Student: What surface does this minibinder cover?

Tutor: A patch of helix, strand and loop on pyridoxamine 5'-phosphate oxidase from Halobacteria, where hydrophobic side chains lie among acidic ones. Every structure and outcome here is computed, with nothing measured in a lab.

Student: Here is the target: MMECLDREEIDKMLVRKGIGTLAMVDGKQPYSIPISFGYDPEQMVCTIQWGKGDGSQKDQAIESNSNVCLTVYEQDIDDEEVWRSIVITGEIYEIEEENEERAYASLASNAEFPTDVGVWGVPFEDVEFRLFGLSTENCTGRKFASKYNGWG

And the starting binder: RLYFEDLSPHAQIALTAVYRRYRREGNDEKAEFDYEEEETPDSKIFTVRAGGITYRVIITKDDRVSIERLN

This is the structural model for those sequences.
């Protein structure tokens, strides 16, 4: 069984799930990484932050092509046979100074904490941090059950 | 010296928010950061210092973030 998620369901899922996979294009090569994000349902914007350390492939990718795809999925907390997924497409952009406090607020609400291993072992002042937004106005949500028919 | 992986999630947010403002203002990029954290019933308060400048970051339990330079 498969259903489309409505906007309210999408927003609720993005508020509780702050980890997804961000797909980018590095020249002709698809490139994807796990990332942590915050979500602001009033603005419909995901906030993504990362360090520009030695592994700058993600920075080169988005600087040459800002089109990205963020995929989020979860198993239902009450029914392990039920899954939800969201696919968000759009252009990632750097968050302007006037919006930084609100962007950090969305990250704080999702403070489940993915580690950017590219910055581990680097003194804090030596890391170059970048802060991005991604609109969720263009996305699709699915809900489906992995059970098969009534035979068992 | 502070390392990103040794910070709590909220400390990471507070310090990176200050870091971005500090560098945007053209300050010494080699300055070390330090901070103190205080928790109240309604918020966490971070006092962050770098390059002779002191910032206060308040993260409320309803997930608001504010950044203020104190000097």
């Amino acid at each position: 069984m498969m259903e489309c998620l409505d906007r309210e369901e999408i927003d609720k899922m993005l508020v509780r799930k702050g980890i997804g996979t961000l797909a980018m294009v590095d020249g002709k090569q698809p490139y994807s990484i796990p990332i942590s994000f915050g979500y602001d349902p009033e603005q419909m914007v995901c906030t993504i932050q990362w360090g520009k350390g030695d592994g700058s492939q993600k920075d080169q990718a988005i600087e040459s092509n800002s089109n990205v795809c963020l995929t989020v999925y979860e198993q239902d907390i009450d029914d392990e046979e039920v899954w939800r997924s969201i696919v968000i497409t759009g252009e990632i952009y750097e968050i302007e100074e006037e919006n930084e406090e609100r962007a950090y607020a969305s990250l704080a609400s999702n403070a489940e904490f993915p580690t950017d291993v590219g910055v581990w072992g680097v003194p804090f002042e030596d890391v170059e941090f970048r802060l991005f937004g991604l609109s969720t106005e263009n996305c699709t949500g699915r809900k489906f059950a992995s059970k098969y028919n009534g035979w068992g | 010296r502070l390392y990103f992986e040794d910070l709590s999630p909220h400390a990471q947010i507070a310090l990176t928010a200050v870091y971005r403002r500090y560098r945007r203002e053209g300050n010494d990029e080699k300055a070390e950061f330090d901070y103190e954290e205080e928790e109240t019933p309604d918020s966490k308060i971070f006092t962050v210092r770098a390059g002779g400048i002191t910032y206060r970051v308040i993260i409320t339990k309803d997930d608001r973030v504010s950044i203020e330079r104190l000097n």

What does I13Y do?

Tutor: Binder Ile13 rests against target Tyr104, Leu107 and Ala108. The variant ranks lower, so the starting design remains the incumbent, our best so far. Tyrosine keeps those neighbours but may be too bulky or polar for them.

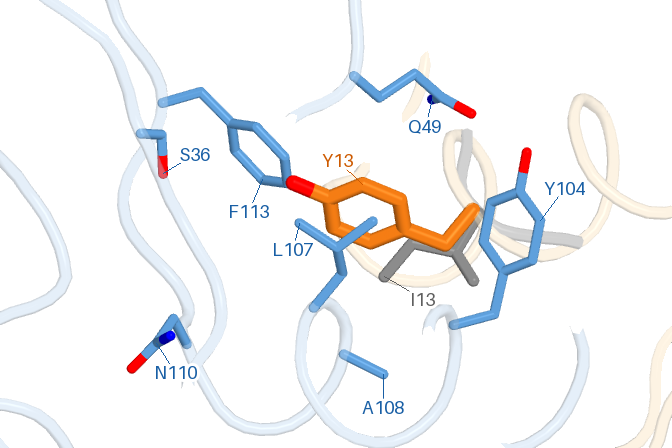
I13Y near target Tyr104, Leu107 and Ala108, with the old side chain gray, the new one orange and target residues blue. Only one of the repeated predictions is pictured each time, with dashes for its possible hydrogen bonds; a bond that most other predictions lack is treated as absent in the text.

Student: And R20N, F33W and S66T together?

Tutor: Arg20 forms a salt bridge with target Glu100, bonds to Phe129's backbone and touches Tyr104 and Leu131. Phe33 meets target Phe124 and Glu125; Ser66 grazes Glu101. This variant ranks higher and becomes the incumbent. Asn20 hydrogen-bonds to Tyr104, while the other two keep their partners. Tryptophan may cover more surface, but no substitution can be credited individually.

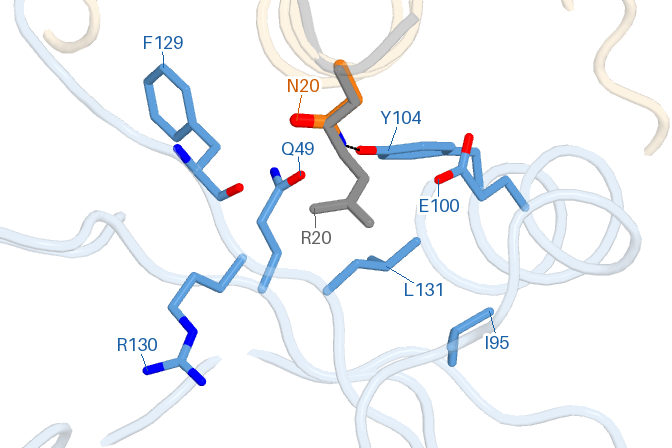
R20N beside target Glu100, Tyr104 and Phe129.

Student: What about F4Y?

Tutor: Phe4 sits among target Thr115, Val119, Phe124 and Phe129. The ranking hardly moves, so phenylalanine stays. Tyrosine retains only Val119 and Phe129, at no evident cost.

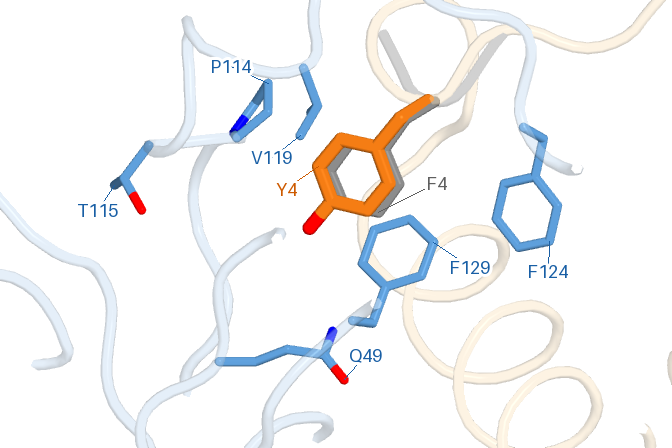
F4Y with target Thr115, Val119, Phe124 and Phe129.

Student: How does Y19K fare?

Tutor: Tyr19 lies against target Phe124, Glu128 and Phe129 and bonds to Val127's backbone. Lysine ranks higher and is kept. It hydrogen-bonds to the backbones of Phe124, Glu125 and Val127 while still touching both phenylalanines. Its amine probably suits this acidic loop's carbonyls.

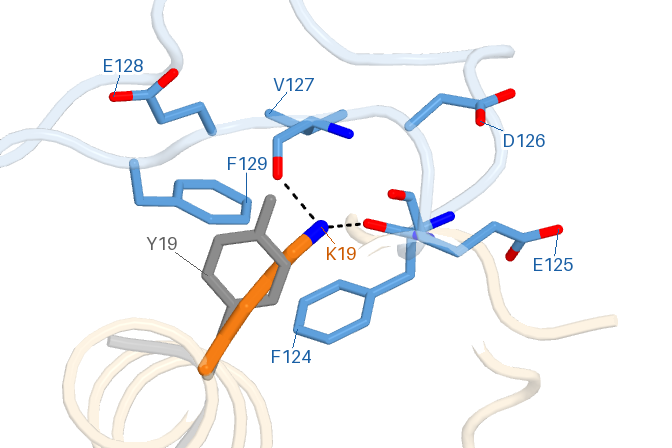
Y19K beside target Phe124, Glu125 and Val127.

Student: And W33F with D63G?

Tutor: Trp33 contacts target Phe124 and Glu125, and Asp63 contacts Ser109. The variant ranks about level, leaving the incumbent in place. Phe33 keeps only Phe124 and Gly63 just brushes Ala105, suggesting the lost contacts matter little.

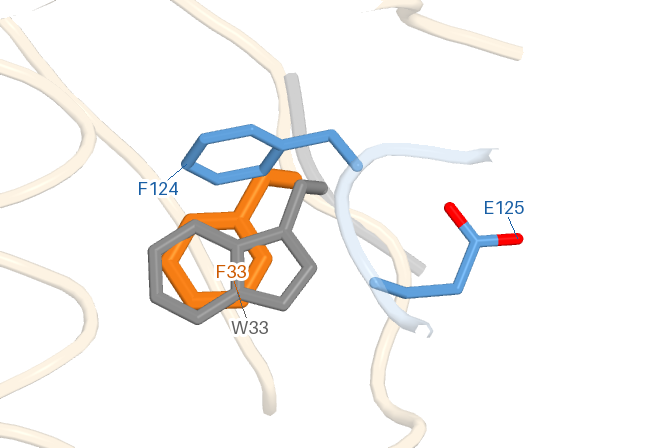
W33F with target Phe124 and Glu125.

Student: What happens with Y3Q?

Tutor: Tyr3 lies along target Gly121, Val122 and Pro123. Glutamine ranks far lower and is dropped. It scarcely reaches those residues, so the flat ring probably supplies packing that a flexible polar chain cannot.

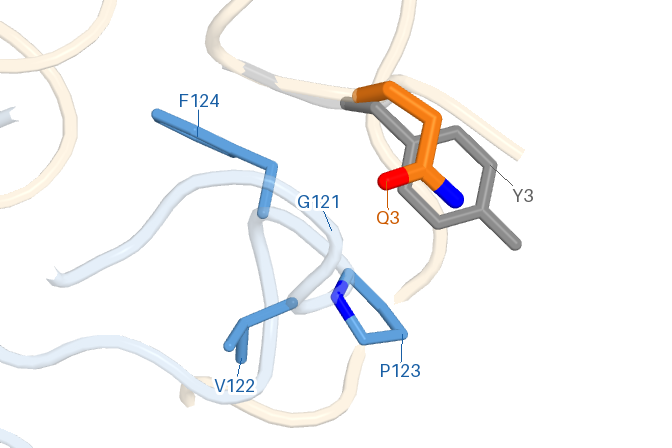
Y3Q alongside target Gly121, Val122 and Pro123.

Student: What of T16V, K19Y and N20R?

Tutor: Thr16 hydrogen-bonds to target Gln49, Lys19 to the loop backbone, and Asn20 to Tyr104. The combination ranks lower, and the incumbent stands. Arg20 regains its Glu100 salt bridge, but Val16 cannot hydrogen-bond to Gln49, and Tyr19 bonds only to Val127. Losing lysine plausibly contributes, given its earlier advantage over tyrosine.

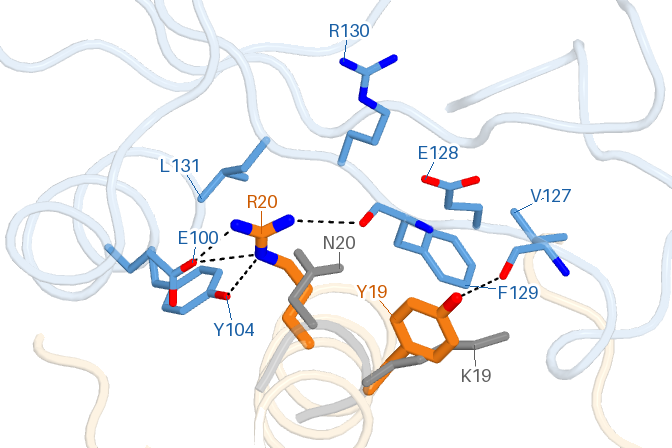
K19Y and N20R near target Glu100, Tyr104, Val127 and Phe129.

Student: How about L2W, L15F and R23P?

Tutor: Leu2 pairs backbone to backbone with target Phe124, Leu15 leans on that residue, and Arg23 forms a salt bridge with Glu128. This variant ranks far lower and is discarded. Both new aromatics preserve the Phe124 contacts, but Pro23 has no stable partner, and binder Arg24 loses target Glu97. Proline may disturb the helix, though its effect isn't isolated.

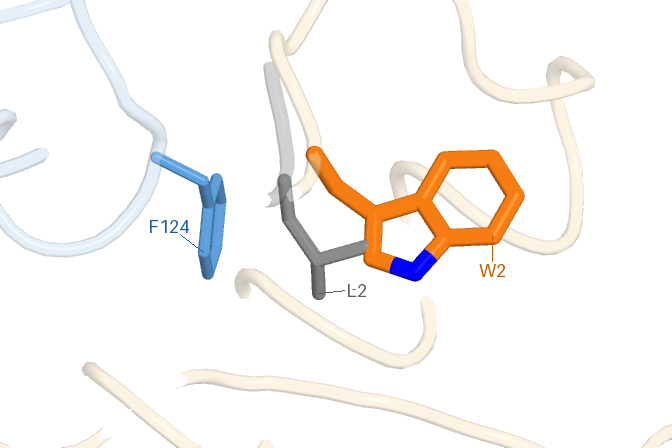
L2W next to target Phe124.

Student: And F4L, A31P and I67V?

Tutor: Phe4 now touches target Val119 and Phe129, Ala31 skims Glu125, and Ile67 touches Glu101 and bonds to it through the binder backbone. The trio ranks higher and carries forward. Leu4 contacts Phe124 and Phe129, Pro31 stays peripheral, and Val67 keeps the bond. Leucine may fit better, or proline may stiffen its loop.

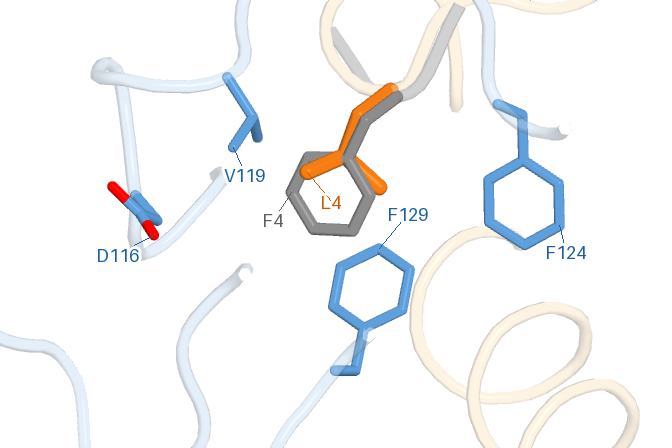
F4L among target Val119, Phe124 and Phe129.

Student: What do E5N and P31G do?

Tutor: Glu5 rests on target Trp120 and bonds to Gly121's backbone; Pro31 hardly meets Glu125. Together they rank far lower, so neither is kept. Asn5 still touches Trp120 but loses the bond, perhaps being too short. Gly31 remains marginal and might loosen its loop.

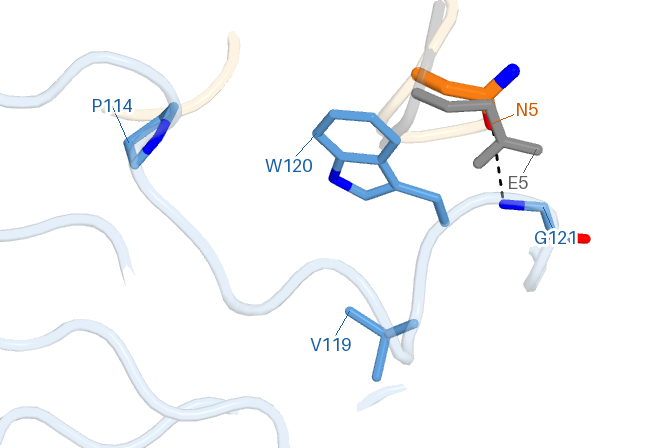
E5N near target Trp120 and Gly121.

Student: And P31Y with V65M?

Tutor: Pro31 grazes target Glu125, while Val65 sits against Tyr104 and Ala105. The variant ranks far lower and is set aside. Both positions keep their partners, and although binder Asp63 loses target Ala108, the contacts don't explain so large a drop.

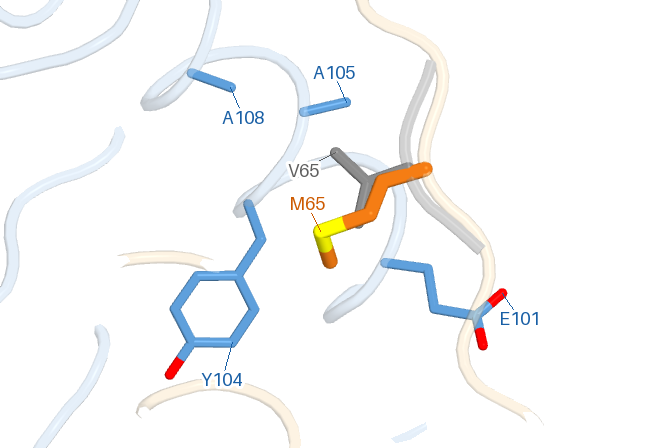
V65M beside target Tyr104 and Ala105.

Student: What about T66S?

Tutor: Thr66 only brushes target Glu101. Serine ranks about the same, so threonine remains. Its contact is equally faint, which suggests a minor role for this position.

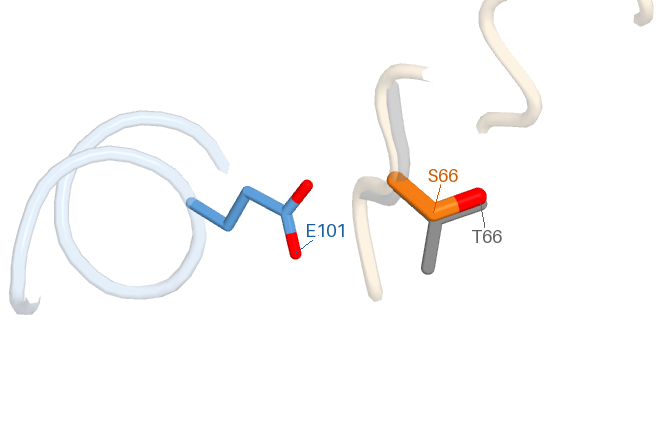
T66S near target Glu101.

Student: How do L4A and I13L fare?

Tutor: Leu4 contacts target Phe124 and Phe129; Ile13 contacts Tyr104, Leu107 and Ala108. The pair ranks far lower than the incumbent, which stays. Leu13 adds target Phe113, but Ala4 hardly reaches Val119, Val122 or Phe129. Alanine probably leaves a hydrophobic gap, though Leu13 may share the blame.

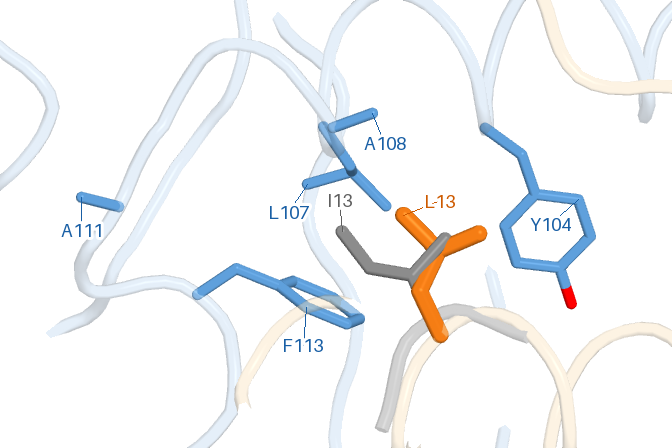
I13L among target Tyr104, Leu107, Ala108 and Phe113.

Student: And V65H?

Tutor: Val65 lies on target Tyr104 and Ala105. The ranking is essentially unchanged, and valine stays. Histidine touches the same pair, so the site apparently tolerates some extra size and polarity.

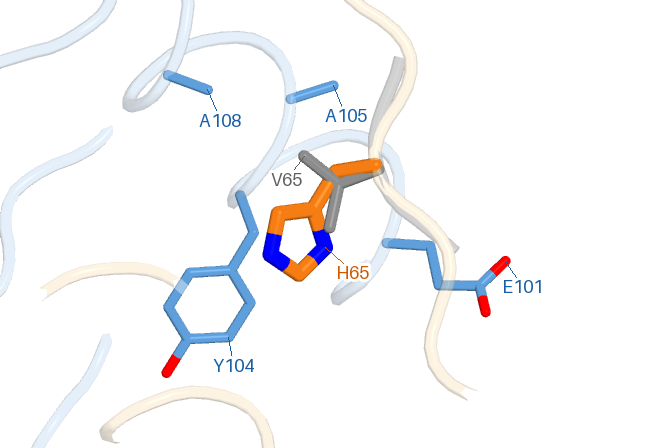
V65H with target Tyr104 and Ala105.

Student: What comes of L15V and T16I?

Tutor: Leu15 touches target Phe124; Thr16 bonds to target Gln49 and meets Phe124 and Phe129. This variant ranks higher, becoming the incumbent. Val15 keeps Phe124, while Ile16 gives up the bond and nestles against Gln49, Thr115 and Phe129. Binder Leu2 gains packing with Phe124, and Ile13 with target Pro114. Added nonpolar contact may outweigh the lost bond.

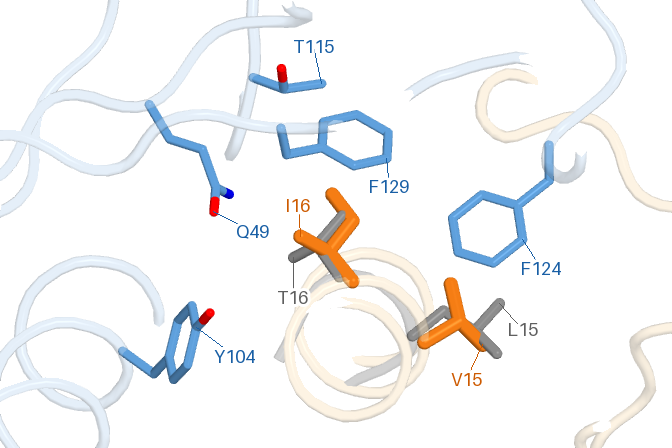
T16I and L15V near target Gln49, Thr115, Phe124 and Phe129.

Student: And P9K, K30T and T66V?

Tutor: Pro9 skims target Glu112 and Pro114, Lys30 forms a salt bridge with Asp126, and Thr66 grazes Glu101. The result ranks about level and isn't adopted. Lys9 bonds to the target backbone at Leu107, Ala108 and Ala111, Thr30 trades the salt bridge for contact with Glu125, and Val66 stays marginal. Binder His10, Ile13 and Ile16 lose some packing, so gains and losses may cancel.

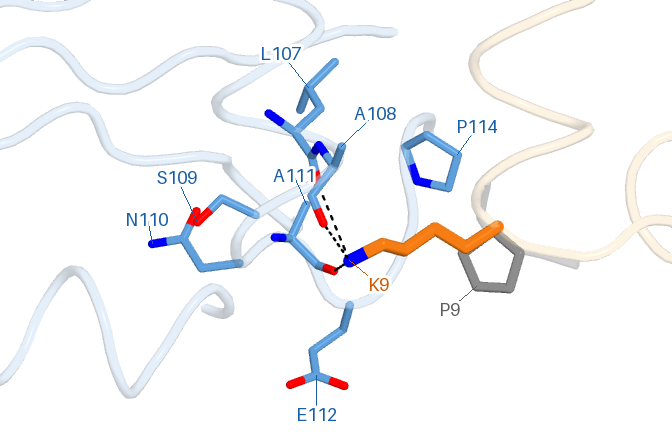
P9K beside target Leu107, Ala108 and Ala111.

Student: Which design is best overall?

Tutor: The one carrying F4L, L15V, T16I, Y19K, R20N, A31P, F33W, S66T and I67V. It ranks far higher than the start, with a confidently predicted interface.

Its sequence is: RLYLEDLSPHAQIAVIAVKNRYRREGNDEKPEWDYEEEETPDSKIFTVRAGGITYRVIITKDDRVTVERLN

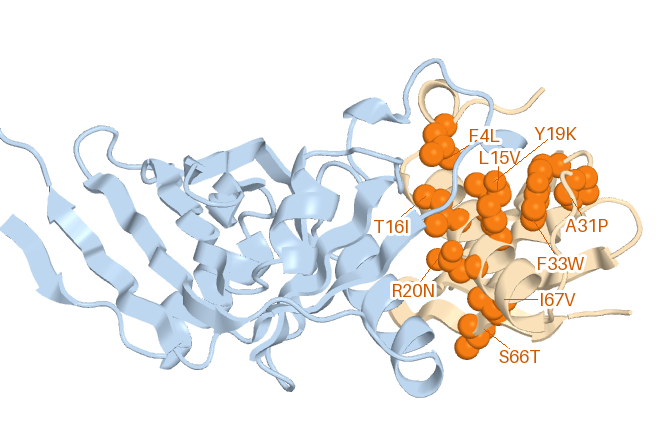
The final complex, with the target pale blue, the binder pale orange and side chains differing from the start as orange spheres.

Student: So what does this target want from a binder?

Tutor: The predictions favor nonpolar cover for target Phe124 and Phe129, supplied by binder Leu4, Val15, Ile16 and Trp33, although each arrived alongside other substitutions. Single substitutions give clearer support to an aromatic ring at binder position 3 along target Gly121 to Pro123, lysine at 19 for the loop's carbonyls, and isoleucine over tyrosine at 13 against the target helix.

Around that core, the best design keeps hydrogen bonds from binder Leu2 and Glu5 to the target backbone and from Asn20 to Tyr104, with basic residues facing the acidic rim. The predictions favor avoiding glutamine at 3 and, less certainly, alanine at 4, asparagine at 5, proline at helical position 23, and replacing Pro31. Extra hydrogen bonds or salt bridges alone do not ensure a higher rank.